# Side-chain replacements in a nanobody against a streptococcal LHH domain protein

The target, an LHH domain-containing protein from Streptococcus: MIEGLKTVAEAVKPVVNEVGKRAIDAFEKPIDSDKRLEAASDNKTTFRYDGLSKPQEFLAQAQGFPKEIAKDIYNSQELKHYMDIGMRAVQFGQKENGEPRFCLIPKDLSFDRVVDSQGRTNAERLQSGLLPIKDGQPLEVHHIGQKNGGHYALLTKEEHIKNGNKEMLHKPGKSDVDHSLDFARDKRSITKVLMEEQV

The starting nanobody: QVQLVETGGGLVQPGGSLKLSCAASGSISRFDLMGWYRQAPGKQRELVATMLNYGKIYSEDSVKGRFTISRDNAKNTVYLQMNSLKPEDTAVYYCNALALLTSGEEYWGQGTQVTVSS

Predicted structure:
Amino acid sequence: MIEGLKTVAEAVKPVVNEVGKRAIDAFEKPIDSDKRLEAASDNKTTFRYDGLSKPQEFLAQAQGFPKEIAKDIYNSQELKHYMDIGMRAVQFGQKENGEPRFCLIPKDLSFDRVVDSQGRTNAERLQSGLLPIKDGQPLEVHHIGQKNGGHYALLTKEEHIKNGNKEMLHKPGKSDVDHSLDFARDKRSITKVLMEEQV
Amino acid sequence: QVQLVETGGGLVQPGGSLKLSCAASGSISRFDLMGWYRQAPGKQRELVATMLNYGKIYSEDSVKGRFTISRDNAKNTVYLQMNSLKPEDTAVYYCNALALLTSGEEYWGQGTQVTVSS
């Protein structure tokens, strides 16, 4: 049974969504005190993993997300997440059938400023095979749609795993993704493309 | 909650015209995207024409030159002018609005039937 909560959204005002629920909540409860009774379920899995609607796919493409990535995004919350954190796509390779493969990266990464305790810039980190740092946090790889041979997003741990993001981005159950086999090659391809762009 | 209500569908002969209207119960300026989709029997729902909140328009190739999307912000209404109608345009036409960037919401109207038949 979904109990939506709600999401709870957040302390405040609703807004609906399927959620439509929000208008109802606003009528029945004070917004700020909605926190729980509810303490029991912070990590409810209310997300759907059946893809974007056609209008949502079009909006994704209009915002610069290639159709190849849009087809693999699980839900509108994932799409909004990538938009809110300011991602852009770069092509780093191809699938076996010739379709391009993309990685989402933050639009505003600095490559010339020192970002780590060893005094390296992101350009120097990439030359050493390391992923960039954003806002003091190392980026890590998320497999979009949890597919082998698919697309990636470079996210901080907070963007990837915390605040409900793990559940938003990862369908429940075992993943078929083989993280060890293709990852080192793909990481090298991604870092090479990022280095080439900043020249 | 925003409600979208489509009107203007009907039966028309090939070559004829119809103008569909989608009236929103609130301001349409808050949507990132509004547009028209259609679903013929046995087919998937497909994009017909859509408009971004900055005014940029996209129409499917099969309807370019024949269908025009427009809006009237004062009436909170989006239109689809459909000219030179063909039997393959027969479908239920749906209005869609996205407020993805603000509230995460997607709205659909109930649909209006367009039938092009001699």

The site is mostly helical. Binder Leu33, Thr50 and Tyr58 rest against target Phe58, while binder Tyr37, Asn96, Leu98 and Trp108 gather around target Pro55. In the binder's CDR3 loop, Leu100 reaches target Leu59, Ser76, Leu79, Lys80 and Met83. Numbering is sequential along each chain and follows no antibody scheme.

All structures and outcomes here are computed predictions, untested by experiment. Each design is made from and compared with the reference, the best design so far.

## Leu33 to Arg and Leu101 to Gly

What do these replacements do to affinity? They sharply reduce it, by prediction. The leucines touch target Phe58 and Met83 respectively, whereas the new design has no reliable pose. Lost nonpolar contact may contribute, but neither replacement can be singled out.

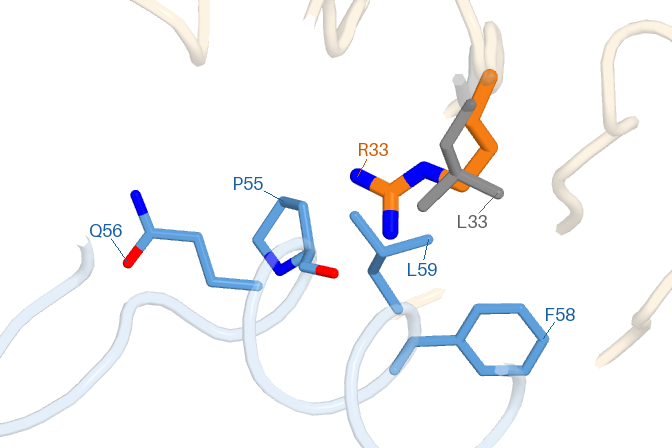
Leu33 to Arg, overlaid on the reference pose near target Pro55, Phe58 and Leu59, with the old side chain gray, the new orange and the target blue. These views use one predicted model apiece and draw its polar contacts as dashes; the text follows the consensus of the predictions, so the two can differ.

## Leu100 to Trp, Leu101 to Tyr and Glu105 to Tyr

Is this aromatic set enhancing, neutral or detrimental? Strongly detrimental to predicted affinity. The binder cannot be placed with confidence. Glu105 has no lasting contact to lose, but rings may fit poorly where the leucines meet target Met83 and its neighbors.

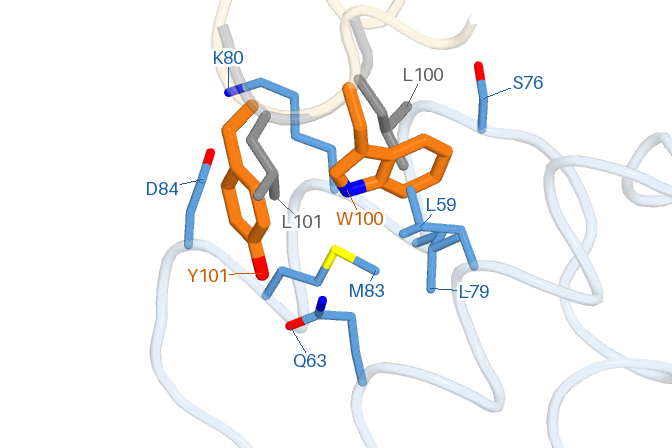
Leu100 to Trp and Leu101 to Tyr, overlaid on the reference pose near target Leu79, Lys80 and Met83.

## Leu52 to Ile, Asn96 to Trp and Leu100 to Tyr

Does this design bind better or worse than the reference? Far worse, as modelled. The original side chains meet target Ala62, Pro55 and the patch around Leu79 respectively, and no dependable arrangement replaces those contacts. Crowding by the rings is one possible cause.

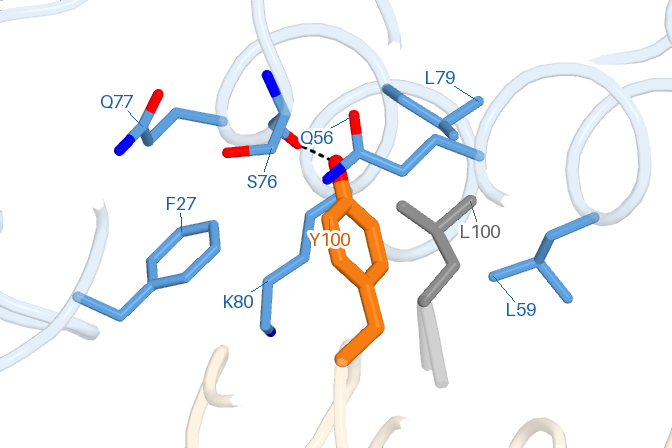
Leu100 to Tyr, with target Gln56, Leu59, Ser76 and Leu79.

## Leu33 to Val, Thr50 to Ile and Tyr58 to Phe

What's the verdict on this trio? Unfavorable: much weaker predicted binding. All three positions loosen their hold on target Phe58 as the pose shifts. Binder Val33 moves to target Leu59, binder Ile50 only grazes the target's ring, and the new phenylalanine lies against target Ala62.

A hydrogen bond to target Lys80 appears and one to target Gln56 disappears. Uncovering target Phe58 is plausibly the main cost.

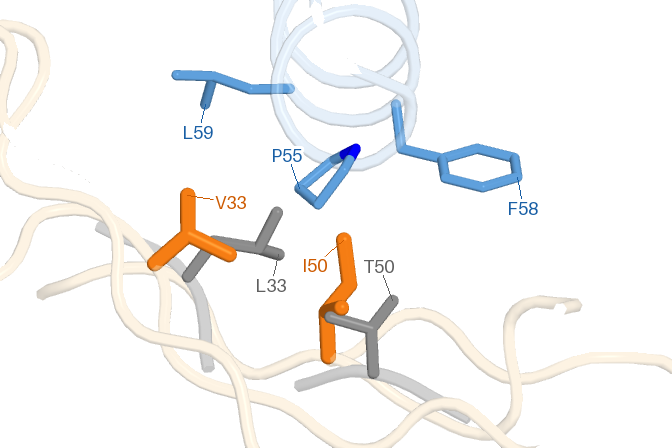
Leu33 to Val and Thr50 to Ile, with target Pro55, Phe58 and Leu59.

## Leu33 to Asp and Leu101 to Pro

Is this pair good or bad for binding? Very bad, in the prediction. Leucine contacts with target Phe58 and Met83 give way to an uncertain pose. Burying a carboxylate is costly and proline restricts the backbone, so either could be responsible.

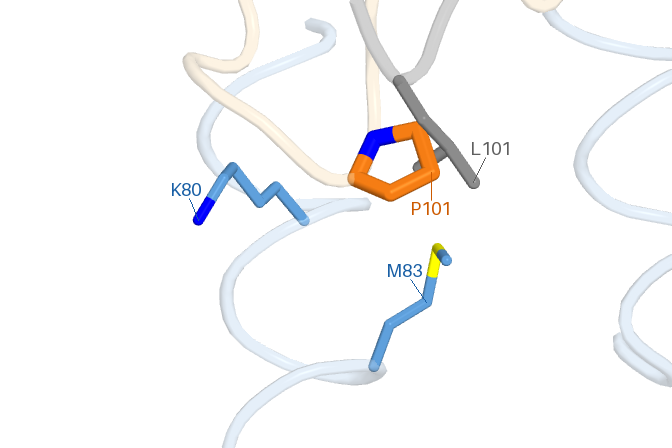
Leu101 to Pro, with target Lys80 and Met83.

## Ser29 to Phe, Leu33 to Val and Glu105 to Asn

What verdict would you give these replacements? Neutral; expected binding is about flat, and the reference stays. The binder sits differently, with position 33 trading target Phe58 for target Leu59, perhaps an even nonpolar exchange. Binder positions 29 and 105 make no stable contact before or after.

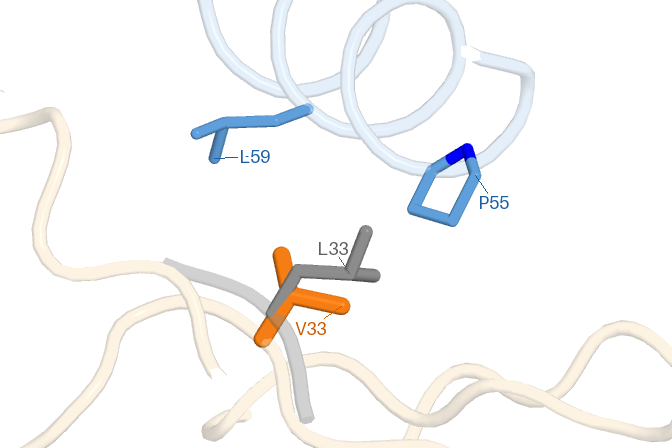
Leu33 to Val near target Pro55 and Leu59, with the old binder overlaid on the new pose.

## Leu98 to Glu, Leu100 to Glu and Leu101 to Glu

What happens to affinity with three glutamates? It is predicted to fall steeply. The leucines cover a largely nonpolar stretch including target Pro55, Leu59, Leu79 and Met83. No convincing pose remains, probably because clustered negative charges prefer water to that surface.

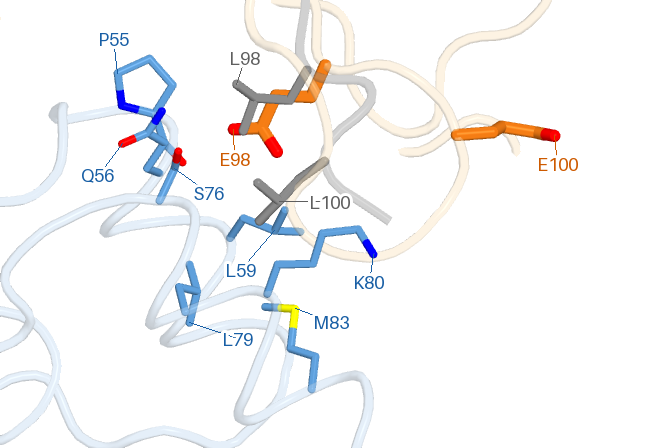
Leu98 to Glu and Leu100 to Glu, overlaid on the reference pose near target Pro55, Leu59 and Leu79.

## Tyr54 to Asn and Thr102 to Pro

How would you classify this pair's effect? It enhances predicted affinity, and this design becomes the reference. Binder Thr102 only brushes target Lys80, whereas Pro102 hydrogen-bonds through its backbone to target Gln77. Binder position 54 has no steady contact in either form.

In the shifted pose, binder Asp32 forms a salt bridge with target Lys80, and binder Leu100 gains a backbone hydrogen bond to target Ser76. Some packing on target Pro55 and a hydrogen bond to target Gln56 are lost. Proline may hold the loop in a useful shape, though its effect is not isolated.

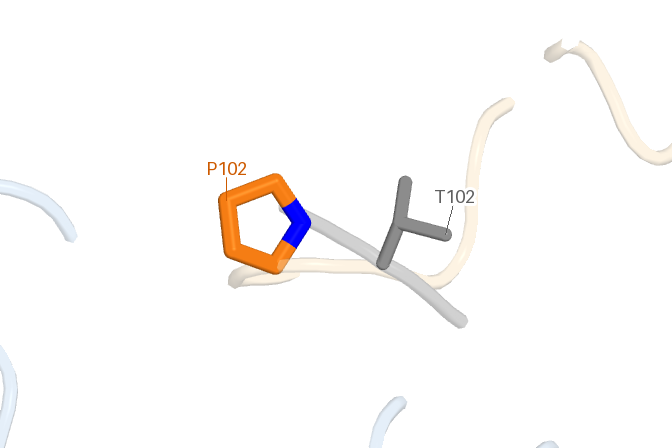
Thr102 to Pro, with the old binder overlaid on the new pose and no target residue near enough to draw.

## Tyr58 to Arg, Leu98 to Arg and Glu105 to Asn

Better or worse with these changes? Far worse for computed binding. Binder Tyr58 lies against target Val16, Phe58 and Ala62, binder Leu98 covers target Pro55, Gln56 and Leu59, and binder Glu105 grazes target Leu37. The new design lacks a trustworthy pose, suggesting that arginine suits at least one of these packing sites poorly.

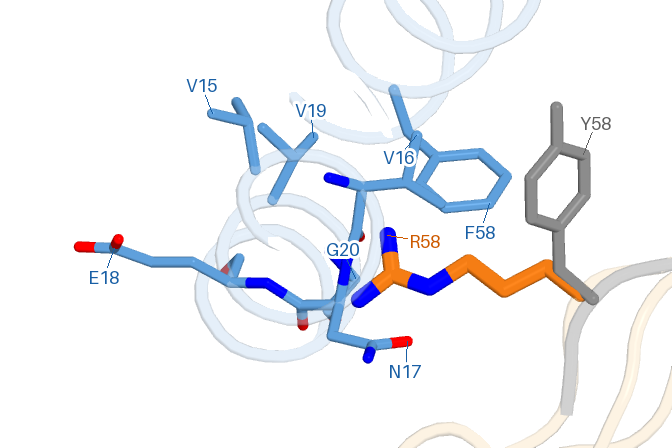
Tyr58 to Arg, overlaid on the reference pose near target Val16 and Phe58.

## Pro102 to Val and Ser103 to Phe

What's the binding verdict here? Unfavorable: weaker, as modelled. Binder Val102 loses the backbone bond to target Gln77 and only skims target Lys80, while binder Phe103 loses serine's faint contacts.

Packing on target Pro55 and Met83 returns, but the salt bridge and binder Leu100's bond to target Ser76 vanish. This reversal supports the idea that proline organizes the loop.

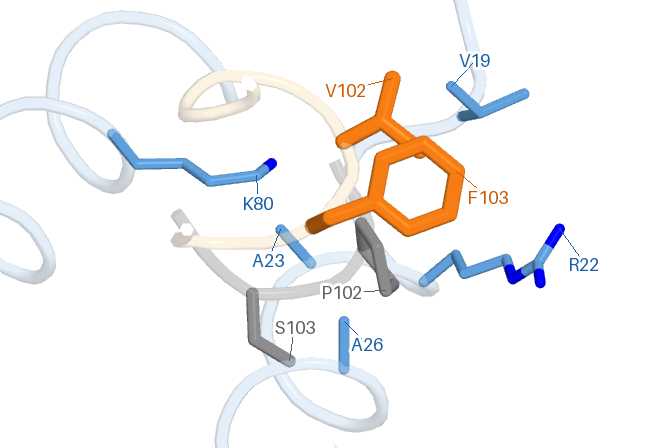
Pro102 to Val and Ser103 to Phe near target Arg22, Ala23 and Lys80, with the old binder overlaid on the new pose.

## Leu33 to Arg, Tyr58 to Met and Gly104 to Arg

Good or bad for binding? The prediction is very bad. Binder Leu33 and Tyr58 both touch target Phe58, and binder Gly104 bonds through its backbone to target Ser76. With no reliable pose afterward, the cause is unclear, though losing the ring or enlarging the glycine could matter.

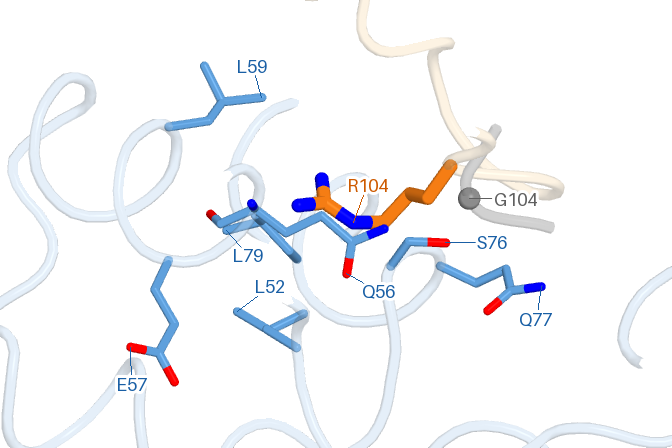
Gly104 to Arg, overlaid on the reference pose near target Gln56, Ser76 and Gln77.

## Leu33 to Arg and Leu101 to Ile

How would you judge this pair? Neutral; predicted binding hardly moves, so neither replacement is kept. Binder Ile101 preserves leucine's contacts with target Gln77 and Lys80. Binder Arg33 merely brushes target Pro55 and Phe58, where leucine packs against target Phe58 and Leu59.

A new backbone bond from binder Gly104 to target Gln56 may offset the lost packing. Arginine at position 33 is evidently tolerable in some settings.

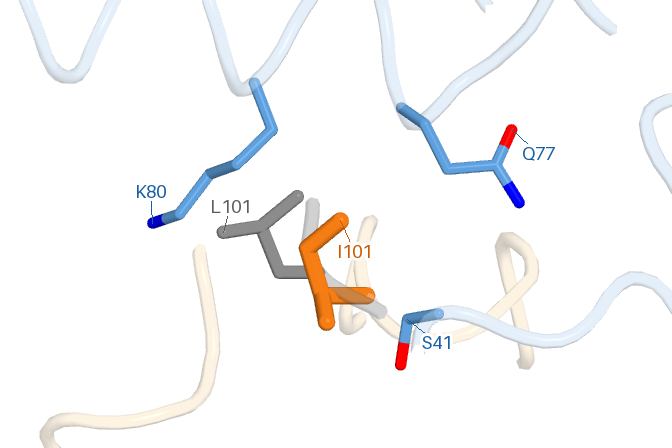
Leu101 to Ile, with target Ser41, Gln77 and Lys80.

## Leu33 to Gly, Leu100 to Met and Leu101 to Ala

What do these three do to affinity? They greatly raise it, by prediction, and all enter the new reference. Binder Met100 gives up target Gln56 and Leu59 but keeps target Leu79, Lys80, Met83 and the backbone bond to target Ser76. Binder Ala101 still touches target Lys80, while binder Gly33 scarcely reaches target Leu59.

As the pose shifts, binder Tyr37 settles on target Pro55 and Phe58, and binder Asp32 packs against target Lys80, although binder Gly104 loses its bond to target Ser76. Smaller side chains and a flexible methionine may allow a closer fit, but no single replacement can take the credit.

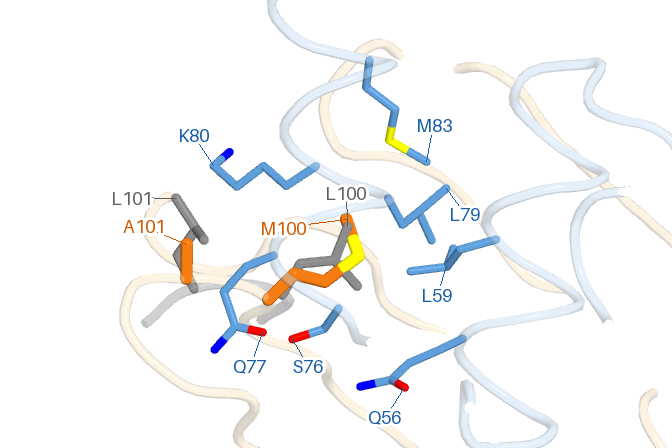
Leu100 to Met and Leu101 to Ala, with target Ser76, Leu79, Lys80 and Met83.

## Met100 to Tyr and Pro102 to Ser

Enhancing, neutral or detrimental? Strongly detrimental to modelled affinity. In a different pose, binder Tyr100 hydrogen-bonds to target Gln56 but leaves target Lys80 and Met83, and binder Ser102 has no lasting contact. Both positions lose their backbone bonds, to target Ser76 and Gln77, which likely outweighs the gain.

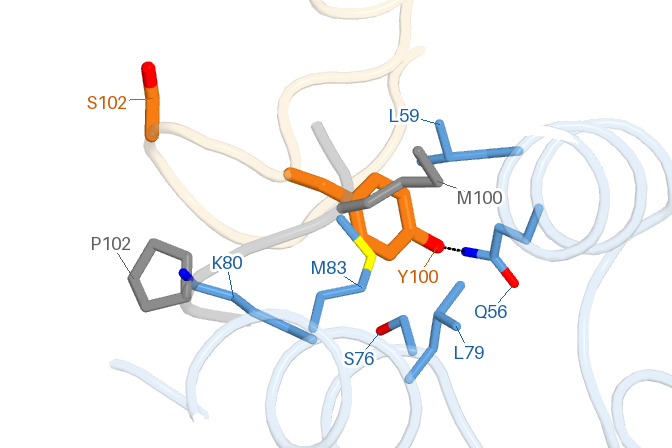
Met100 to Tyr and Pro102 to Ser near target Gln56, Ser76 and Met83, with the old binder overlaid on the new pose.

## Tyr58 to Val and Glu106 to Asp

Do these shorter side chains leave binding better or worse? Much worse, as computed. Binder Tyr58 packs on target Phe58, Gln61 and Ala62 and hydrogen-bonds to that glutamine, whereas valine hardly reaches the alanine. Binder Thr50 also loses its packing.

Binder Asp106 keeps the hydrogen bond to target Ser53 and adds one to target Gln56, so the missing ring seems the likelier cause.

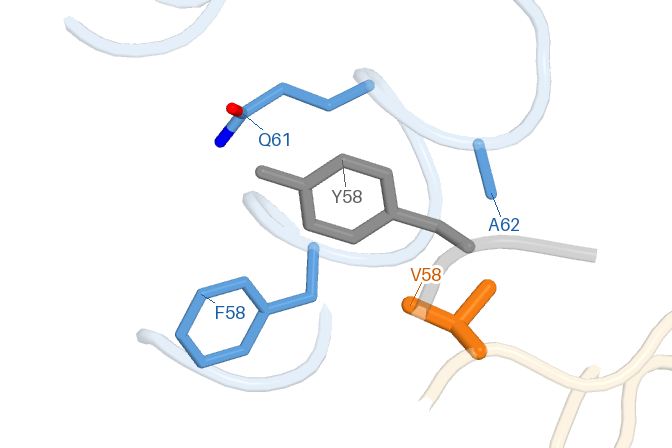
Tyr58 to Val, with target Phe58, Gln61 and Ala62.

## Gly33 to Arg and Met100 to Tyr

What's the verdict on this pair? Unfavorable: far weaker expected binding. Glycine's light touch on target Leu59 and methionine's fit around target Leu79 give way to an unresolved pose. The added bulk may prevent close seating.

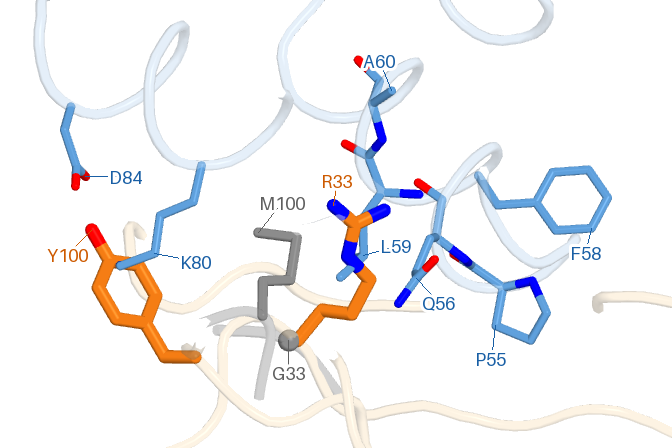
Gly33 to Arg and Met100 to Tyr, overlaid on the reference pose near target Phe58, Leu59 and Lys80.

## What does this target want from a binder?

The best design carries Leu33 to Gly, Tyr54 to Asn, Leu100 to Met, Leu101 to Ala and Thr102 to Pro. Its interface is confidently modelled, and it is predicted to bind far better than the start.

Its sequence: QVQLVETGGGLVQPGGSLKLSCAASGSISRFDGMGWYRQAPGKQRELVATMLNNGKIYSEDSVKGRFTISRDNAKNTVYLQMNSLKPEDTAVYYCNALAMAPSGEEYWGQGTQVTVSS

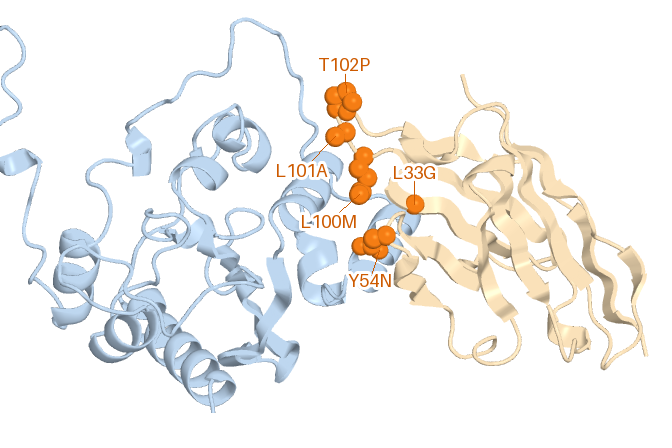
The final complex, with the target pale blue, the binder pale orange and side chains that differ from the start as orange spheres.

The predictions favor nonpolar cover for target Pro55, Phe58 and Leu59, supplied by binder Tyr37, Thr50, Leu52, Leu98, Trp108 and the ring of Tyr58. Against the target helix from Ser76 to Met83, they favor a flexible, nonaromatic hydrophobic residue at binder position 100, followed by alanine and proline. Backbone bonds to target Ser76 and Gln77 and a salt bridge from binder Asp32 to target Lys80 complete that fit. Binder position 33 tolerates several side chains, with glycine in the best combination.

The predictions disfavor designs with rings at binder position 100, charges at 98 or 100, or the loss of binder Tyr58 or Pro102. Because every design combines replacements, these position-by-position preferences remain inferences.